# Design review: an antibody Fv against Csm2

## The starting interface

The starting design was an antibody Fv set against a mostly helical face of Csm2, a CRISPR system Cms protein from Bacillaceae. All structures and binding changes described here were computational predictions, not experimental observations.

Target sequence: MEIKTYLNTGYFDESGNYKREIYIDWAKAIASKLKQDKMTSASIRRFYGRVRALSTMFRDEETFQRNKHELQKLIPLVYYSLQRDQANVPESFKDFLEVNVRLAEQSLKDFKAFVDHFQSVVAFFPKEDQKGRN

Starting design: VH: DVQLKQSGSSLVQPSQSLSVTCTVSGFSLTSHSVHWVRQSPGKGLEWLGVIFASGNTSYNAAFISRLSITKDNSKSQVFFKMNSLQARDTAIYYCAREALLDGGTGYMDYWGQGTSVTVSS VL: DIQVTQTPSSLSASLGGKVTITCKTSQDVFMFLAWYQHKPGKGPRLLIHYASHLAPGIPSRFSGSGSGRDYSFSISNLEPEDIATYYCLQDLLPLTFGGGTKLEIK

The predicted pose of the binder on its target:
């Protein structure tokens, strides 16, 4: 799966519903790729926590459009994090955020899809102390 | 307890090299980056470079041709070497630990005591 | 490289007063700008990070603001302990300090 292009057709199917893939197939594949690229649970949860905080701010489309720069600020933050080893953020996570923020900034409905998708990615992200047991 | 202890003061002749050792305790060089900063009478604080936990480095462009930062993780030591010193390089040289804040921004939280370096004219 | 211009280079103010210091950067630094307090014989102390966020343990009389290339730092209700030199630091590698502002209390 190519992170830069997997969302080229957006979050919605032909019926206007959120694609099943954002919850399952793509979420699993992204989580696996990020873990392979040595992203840590702490780092992914730090970014997800920021996205969740934004979701409480965006109560309607007008508020979203007026305040979507707060979502856009994730992009400079991920580039900042790439400069610093301690952040444990790989380039594949930058790619993930770039394609998702590009969609999510278009509307509140797109942003909500991004929140659900990212939550699913985090849910499939393996914890370091549990991986490889059993 | 986090500490950064630096080698003592130096008097350096023009065109000679400066070496400063920063010995750390209370944390691992494999988990924290270490920065080098100097304070001079004419310019105040000036960032010189960083060595990352990984061992990679980033330098101030004005110093990159004459500055080398290395480390020995097993000895908990960071080594600062600067060549071709001139009178304008007279300053107090510091090493400093980087820490991450909530939200993922970094800052220099613990500093060495400083190494006073005088370059005779 | 990103250049940082800090003004003024020195300030004199009364106890209980307010001062404001500014930093301009040659490029947008996307709020990655910090403010440090430096006293002789001690290492610099972080006051503000991400342009406006107080560092842990720093009282709210310190504040920061700004975006893009233009950033400000203020101290309200000046206390004797605030006598120091203040620096902004643009926080994108390679890092750049501002020239500093020496604060005196008269």

Heavy- and light-chain residues carry the prefixes H: and L:, and target residues carry none. Numbering runs sequentially along each chain, without an antibody scheme.

The light chain covered a helix, with L:Phe30 on Pro76, L:Phe32 across Pro76, Leu77 and Tyr80, and CDR-L3 along Tyr80, Gln83 and Arg84. L:Asp91 and H:Glu98 both formed salt bridges with Arg84. CDR-H3 also met Tyr80, while the heavy-chain loops together held the target loop at Asp85 and Gln86. Each design was made from the best so far, the incumbent, and compared with it.

## The Pro76 patch and the heavy-chain loops

Design 1 combined H:Thr105Leu and L:Phe30Ile, replacing residues that lay against Tyr80 and Pro76, respectively. The calculation disfavored it. No reliable pose emerged, so contacts could not explain the loss.

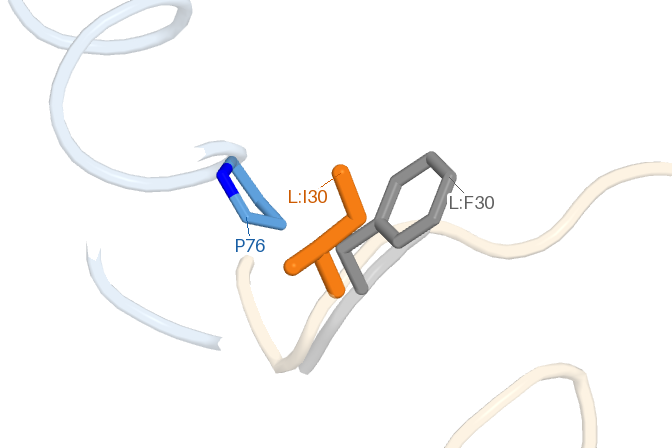
L:Phe30Ile near Pro76, with the variant laid onto the earlier pose; close-ups show old side chains in gray, new ones in orange and target residues in blue. These views use one predicted model apiece and draw its polar contacts as dashes; only those that persist from model to model count as bonds in the text.

Design 2 paired H:Ser54Gly, at a serine hydrogen-bonded to Asp85, with L:Phe30Pro at the Pro76 contact. It was predicted to be strongly deleterious, and its placement was uncertain. Glycine lacks the hydroxyl and proline constrains the backbone, so either loop may have suffered.

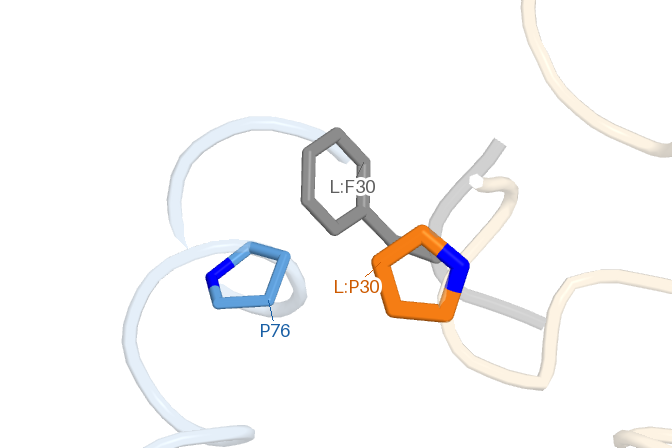
L:Phe30Pro beside Pro76.

In design 3, H:Phe52Asn replaced the ring on Asp85, and L:Phe32Leu the ring spanning Pro76, Leu77 and Tyr80. The pair was predicted to diminish binding sharply. Without a dependable structure, lost aromatic surface was only a plausible cause.

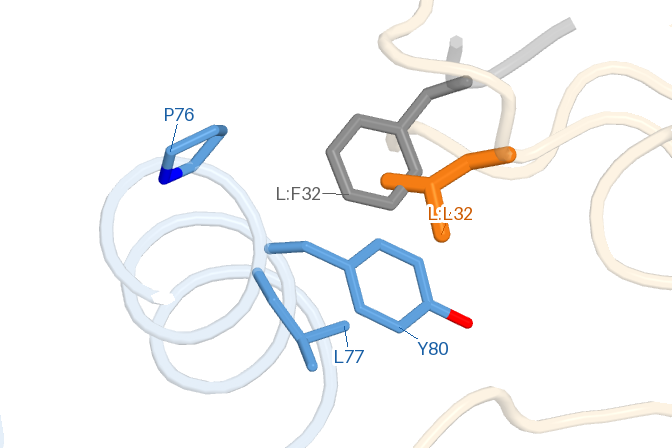
L:Phe32Leu with Pro76, Leu77 and Tyr80.

Design 4 introduced H:Asn56Lys, where there was no lasting target contact, and H:Gly103Phe, where glycine grazed Arg46 and Arg50. It was predicted to be beneficial and became the incumbent. H:Phe103 rested on Arg50, while H:Lys56 remained unengaged. Aromatic rings pair well with arginine's flat, charged end, which may explain the gain, although neither change was tested alone.

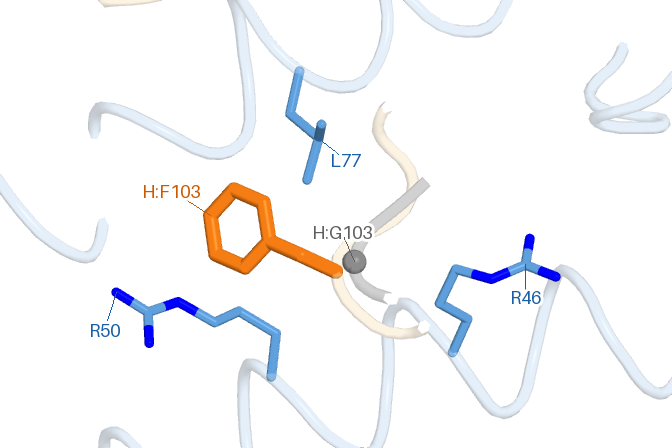
H:Gly103Phe with Arg46, Arg50 and Leu77.

## Around Tyr80, Arg84 and the adjoining loop

Design 5 made H:Ala99Tyr and L:Leu93Thr. The alanine had brushed Gln86; the leucine had lain against Gln83 and Arg84, with a backbone hydrogen bond to Gln83. The calculation strongly disfavored the result and gave no trustworthy pose. Crowding by tyrosine or reduced nonpolar contact from threonine could have contributed.

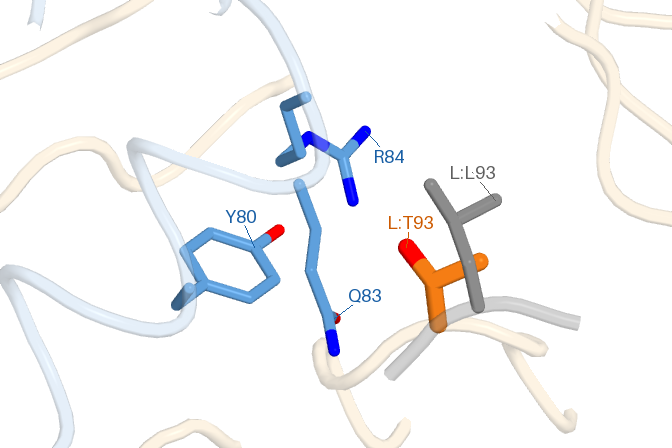
L:Leu93Thr with Tyr80, Gln83 and Arg84.

Design 6 joined H:Phe52Asn, at the Asp85 contact, to H:Thr105Phe, at a Tyr80 contact. This was predicted to diminish binding. H:Asn52 still met Asp85, and H:Phe105 reached both Leu77 and Tyr80. H:Phe103 added Arg46, and Gln86 gained a hydrogen bond from H:Glu98 but lost its backbone bond with H:Ser33. These mostly added contacts did not explain the decline.

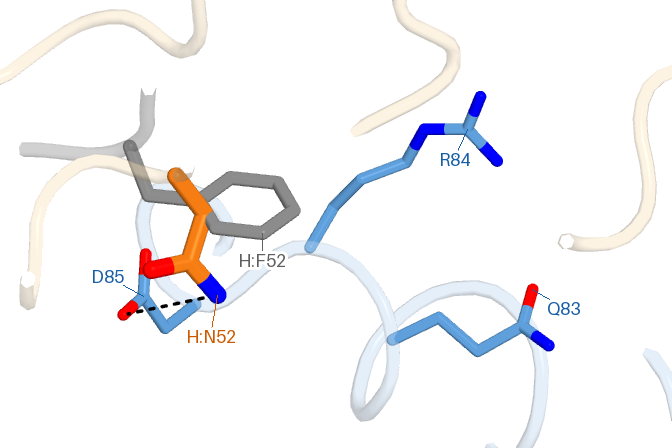
H:Phe52Asn with Gln83, Arg84 and Asp85.

Design 7 carried H:Ser54Tyr and L:Tyr50Leu, altering a hydrogen-bond partner of Asp85 and a marginal neighbor of Lys73. The predicted effect was severely deleterious. The pose was unresolved, but both replacements of H:Ser54 were consistent with a preference for a small hydroxyl side chain beside Asp85.

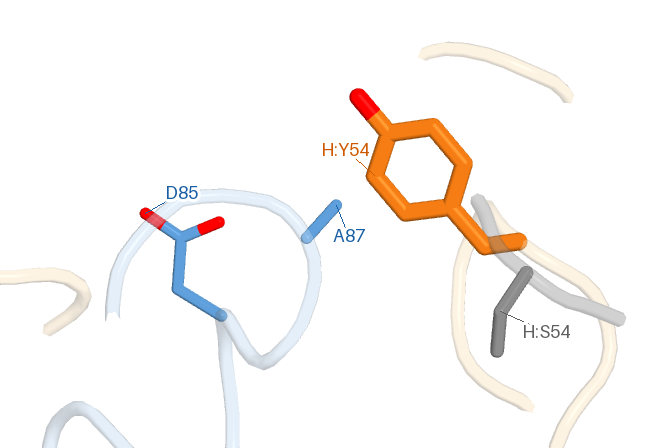
H:Ser54Tyr with Asp85 and Ala87.

Design 8 combined L:Phe30Met, at Pro76, with L:Asp91Gln. The aspartate had packed against and hydrogen-bonded to Tyr80, and held Arg84 through a salt bridge and a backbone hydrogen bond. This design was heavily disfavored by the calculation. L:Met30 retained Pro76, but L:Gln91 only skimmed Tyr80, and H:Glu98 lost its packing against Arg84. Removing the charge probably undid a central network, though that change was not isolated.

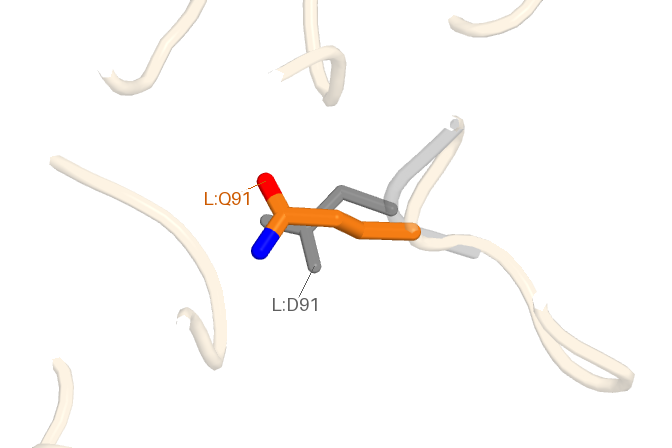
L:Asp91Gln, with the old binder laid onto the new pose.

## The flanks at Lys73 and Arg46

Design 9 made L:Phe30His, over Pro76, and L:Met31Glu, at a residue without a steady partner. Predicted to boost binding, both changes were carried forward. Histidine kept a ring on Pro76, and glutamate formed a salt bridge with Lys73. The new charge pair was a likely contributor, but its share could not be separated from the histidine's.

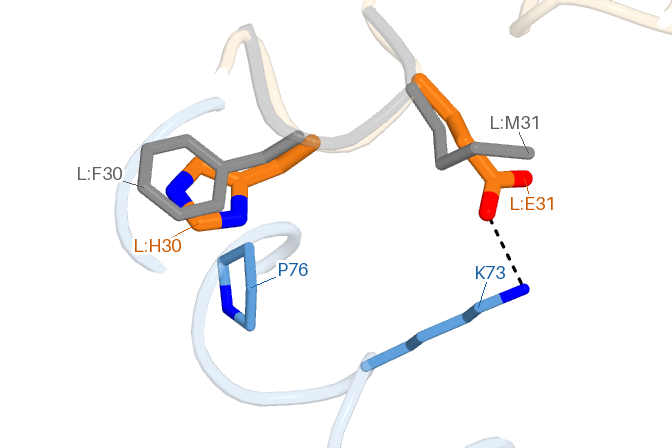
L:Phe30His and L:Met31Glu with Lys73 and Pro76.

In design 10, H:Leu100Tyr changed a residue resting on Gln86, and H:Leu101Val one at the fringe of Arg46. The calculation disfavored the pair. Tyrosine touched Arg84 as well as Gln86, and valine stayed marginal to Arg46, leaving no evident reason for the loss.

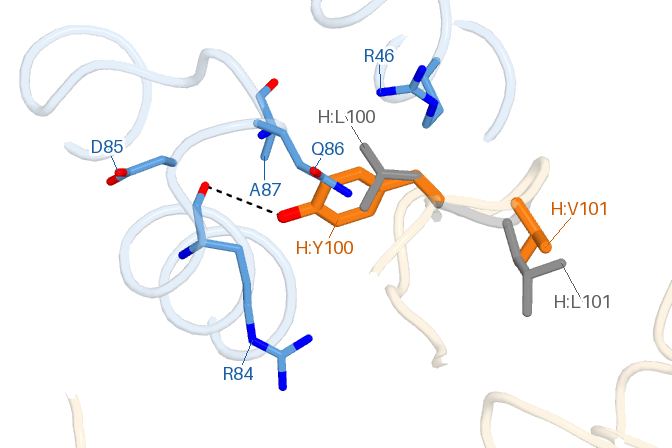
H:Leu100Tyr and H:Leu101Val with Arg46, Arg84, Asp85 and Gln86.

## CDR-H3 over the central helix

Design 11 brought H:Gly106Lys and L:Leu93Ile. The glycine had made a backbone hydrogen bond to Tyr80, and the leucine had contacted Gln83 and Arg84. Favored by the calculation, it became the incumbent. H:Lys106 kept the backbone bond, lay along Arg84 and Asp85, and formed a salt bridge with Asp85; L:Ile93 preserved the leucine's contacts. Elsewhere, H:Phe52 moved from Asp85 to Gln86, H:Leu100 gained Arg46, and H:Ser33 and H:Ser54 lost backbone bonds to the target loop. Filling the space beside Arg84 may have outweighed those losses.

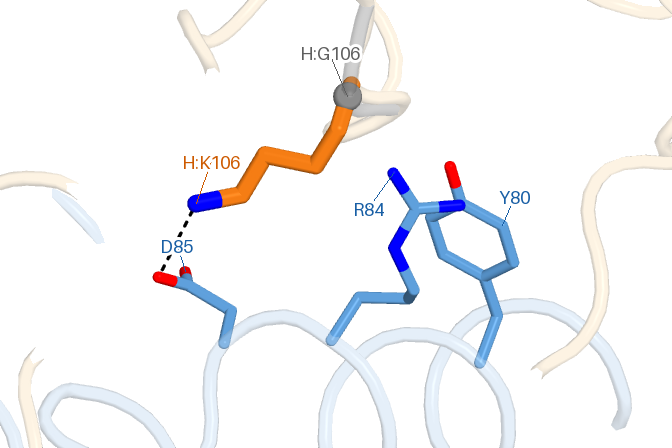
H:Gly106Lys with Tyr80, Arg84 and Asp85.

Design 12 paired H:Ser28Asn, at a glancing contact with Asn134, and H:Thr105Ser, against Tyr80. It was predicted to be deleterious. H:Asn28 had no stable partner, H:Ser105 scarcely reached Tyr80, and L:Asp91 lost its hydrogen bond to that tyrosine. Threonine's methyl group may have helped position the ring.

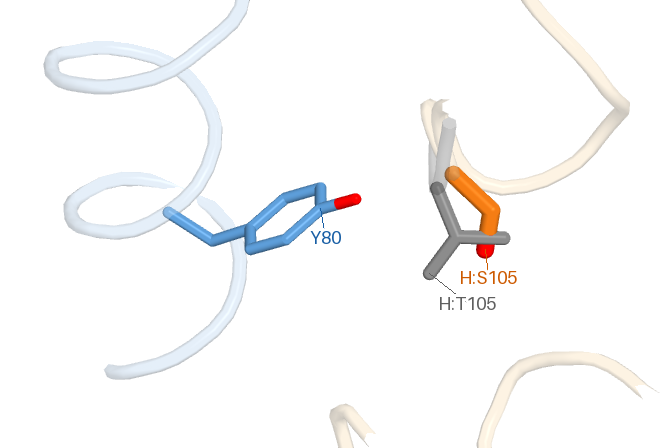
H:Thr105Ser beside Tyr80.

Design 13 applied H:Lys106Val to the lysine contacting Tyr80, Arg84 and Asp85, with the reversion L:Ile93Leu over Gln83 and Arg84. The combination was predicted to be roughly neutral, and the incumbent stayed. Valine kept the Tyr80 backbone bond and Arg84 packing without the salt bridge, while leucine kept its packing but lacked the Gln83 backbone bond. The pose shifted, passing Gln86 from H:Phe52 to H:Ser31 and H:His32. Covering Arg84 may therefore have mattered more than charge at H:106, or the new contacts may have compensated.

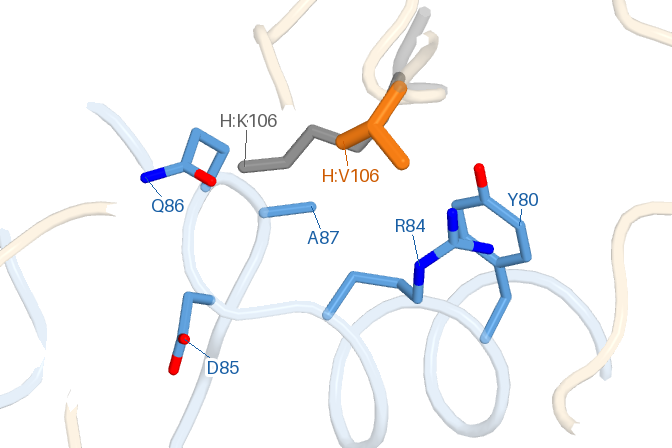
H:Lys106Val with Tyr80, Arg84, Asp85 and Gln86.

Design 14 combined H:Ser31Asp, at a position with no persistent contact, and H:Thr105Ser, at Tyr80. These changes were predicted to diminish binding. Aspartate found no partner, while serine again loosened the Tyr80 packing and the bond from L:Asp91 to Tyr80 disappeared. The repetition strengthened the case for threonine.

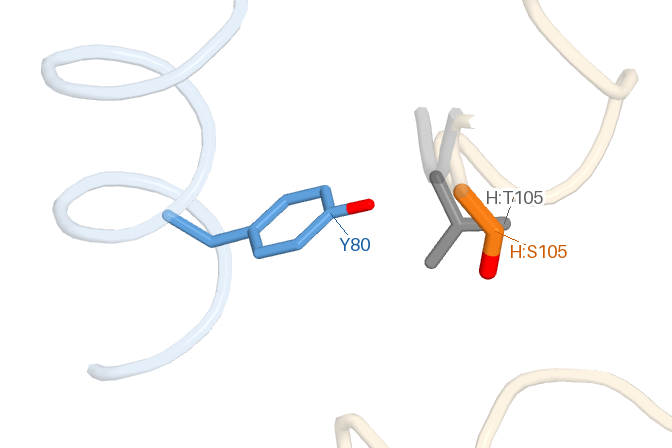
H:Thr105Ser shown with Tyr80.

## Loops bordering Gln83 and Gln86

Design 15 contained H:Phe52Asn, at the ring now on Gln86, and L:Leu92His, at a leucine lightly touching Tyr80 and Gln83. The calculation disfavored it by a wide margin. No credible pose was available to explain why, though every design containing H:Asn52 had lost ground.

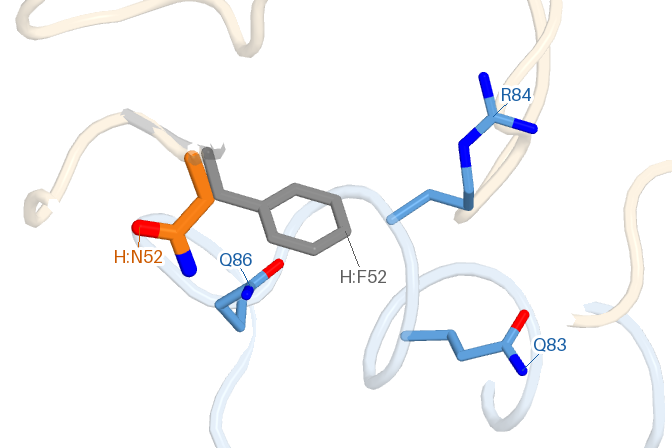
H:Phe52Asn with Gln83, Arg84 and Gln86, the variant laid onto the earlier pose.

Design 16 made H:Ser33Gly, at a serine no longer steadily engaged, and L:Leu95Lys, at the edge of Arg84. It was predicted to be highly deleterious, and the complex could not be placed reliably. Lysine might have repelled Arg84, or glycine might have loosened CDR-H1.

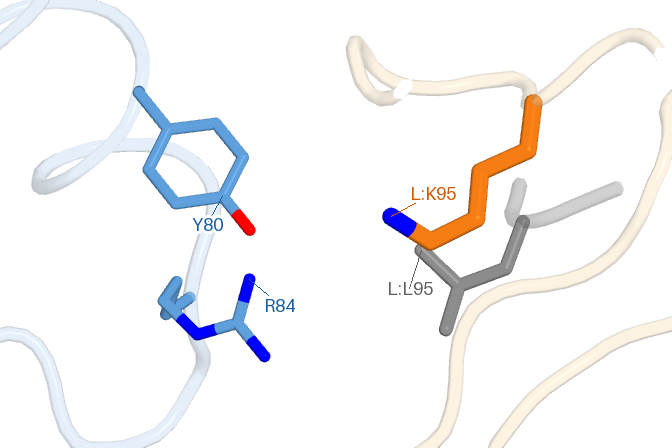
L:Leu95Lys with Tyr80 and Arg84.

Design 17 enlarged the rings on Gln86 and Pro76 through H:Phe52Tyr and L:His30Trp. Together they were predicted to diminish binding greatly. Tryptophan stayed on Pro76, but the pose moved and tyrosine made only faint contact with Gln83 and Gln86. Extra bulk at either site may have displaced the Fv.

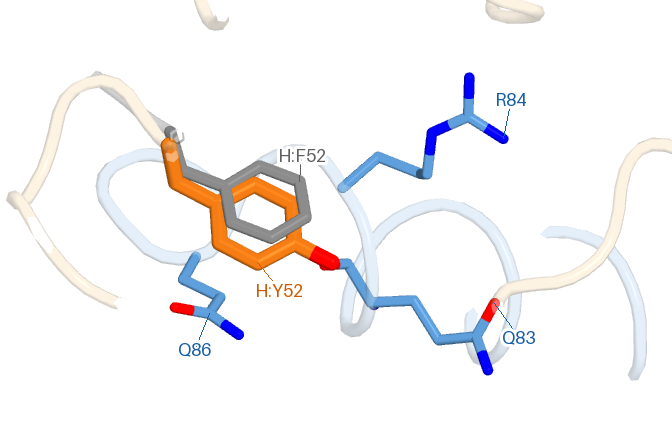
H:Phe52Tyr with Gln83, Arg84 and Gln86.

## The interface as a whole

Design 11 was the best overall, strongly favored over the start by the calculation and with a confidently modelled interface. It carried H:Asn56Lys, H:Gly103Phe, H:Gly106Lys, L:Phe30His, L:Met31Glu and L:Leu93Ile.

Final design: VH: DVQLKQSGSSLVQPSQSLSVTCTVSGFSLTSHSVHWVRQSPGKGLEWLGVIFASGKTSYNAAFISRLSITKDNSKSQVFFKMNSLQARDTAIYYCAREALLDFGTKYMDYWGQGTSVTVSS VL: DIQVTQTPSSLSASLGGKVTITCKTSQDVHEFLAWYQHKPGKGPRLLIHYASHLAPGIPSRFSGSGSGRDYSFSISNLEPEDIATYYCLQDLIPLTFGGGTKLEIK

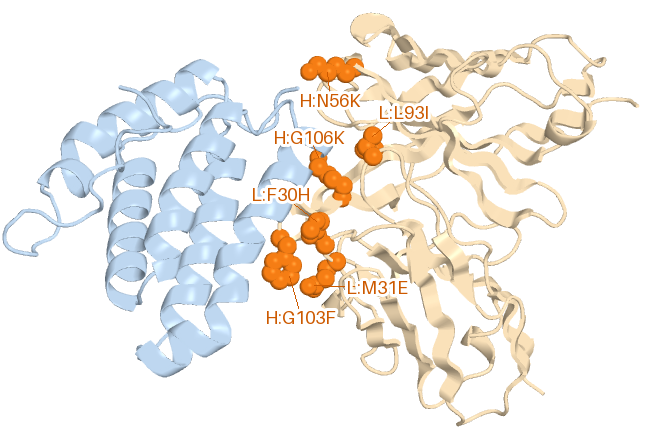
The final complex, with the target pale blue, the binder pale orange and side chains that differ from the start as orange spheres.

The predictions favored a binder centered on Tyr80 and Arg84: acids at L:91 and H:98 for the arginine, with phenylalanine at L:32 and threonine at H:105 against the tyrosine. They also favored a side chain at H:106 that covered Arg84, whether lysine or valine, and leucine or isoleucine at L:93 along Gln83. On the flanks, the preferred combination was an aromatic H:103 on Arg50, leucine at H:100 on Arg46, an acidic L:31 facing Lys73, a modest ring at L:30 on Pro76 and phenylalanine at H:52 by the target loop.

Because changes came in pairs, advice on single positions remains an inference. The predictions argued against neutralizing L:Asp91, shrinking or enlarging H:Thr105, replacing H:Phe52 or H:Ser54, and placing a positive charge at L:95 beside Arg84.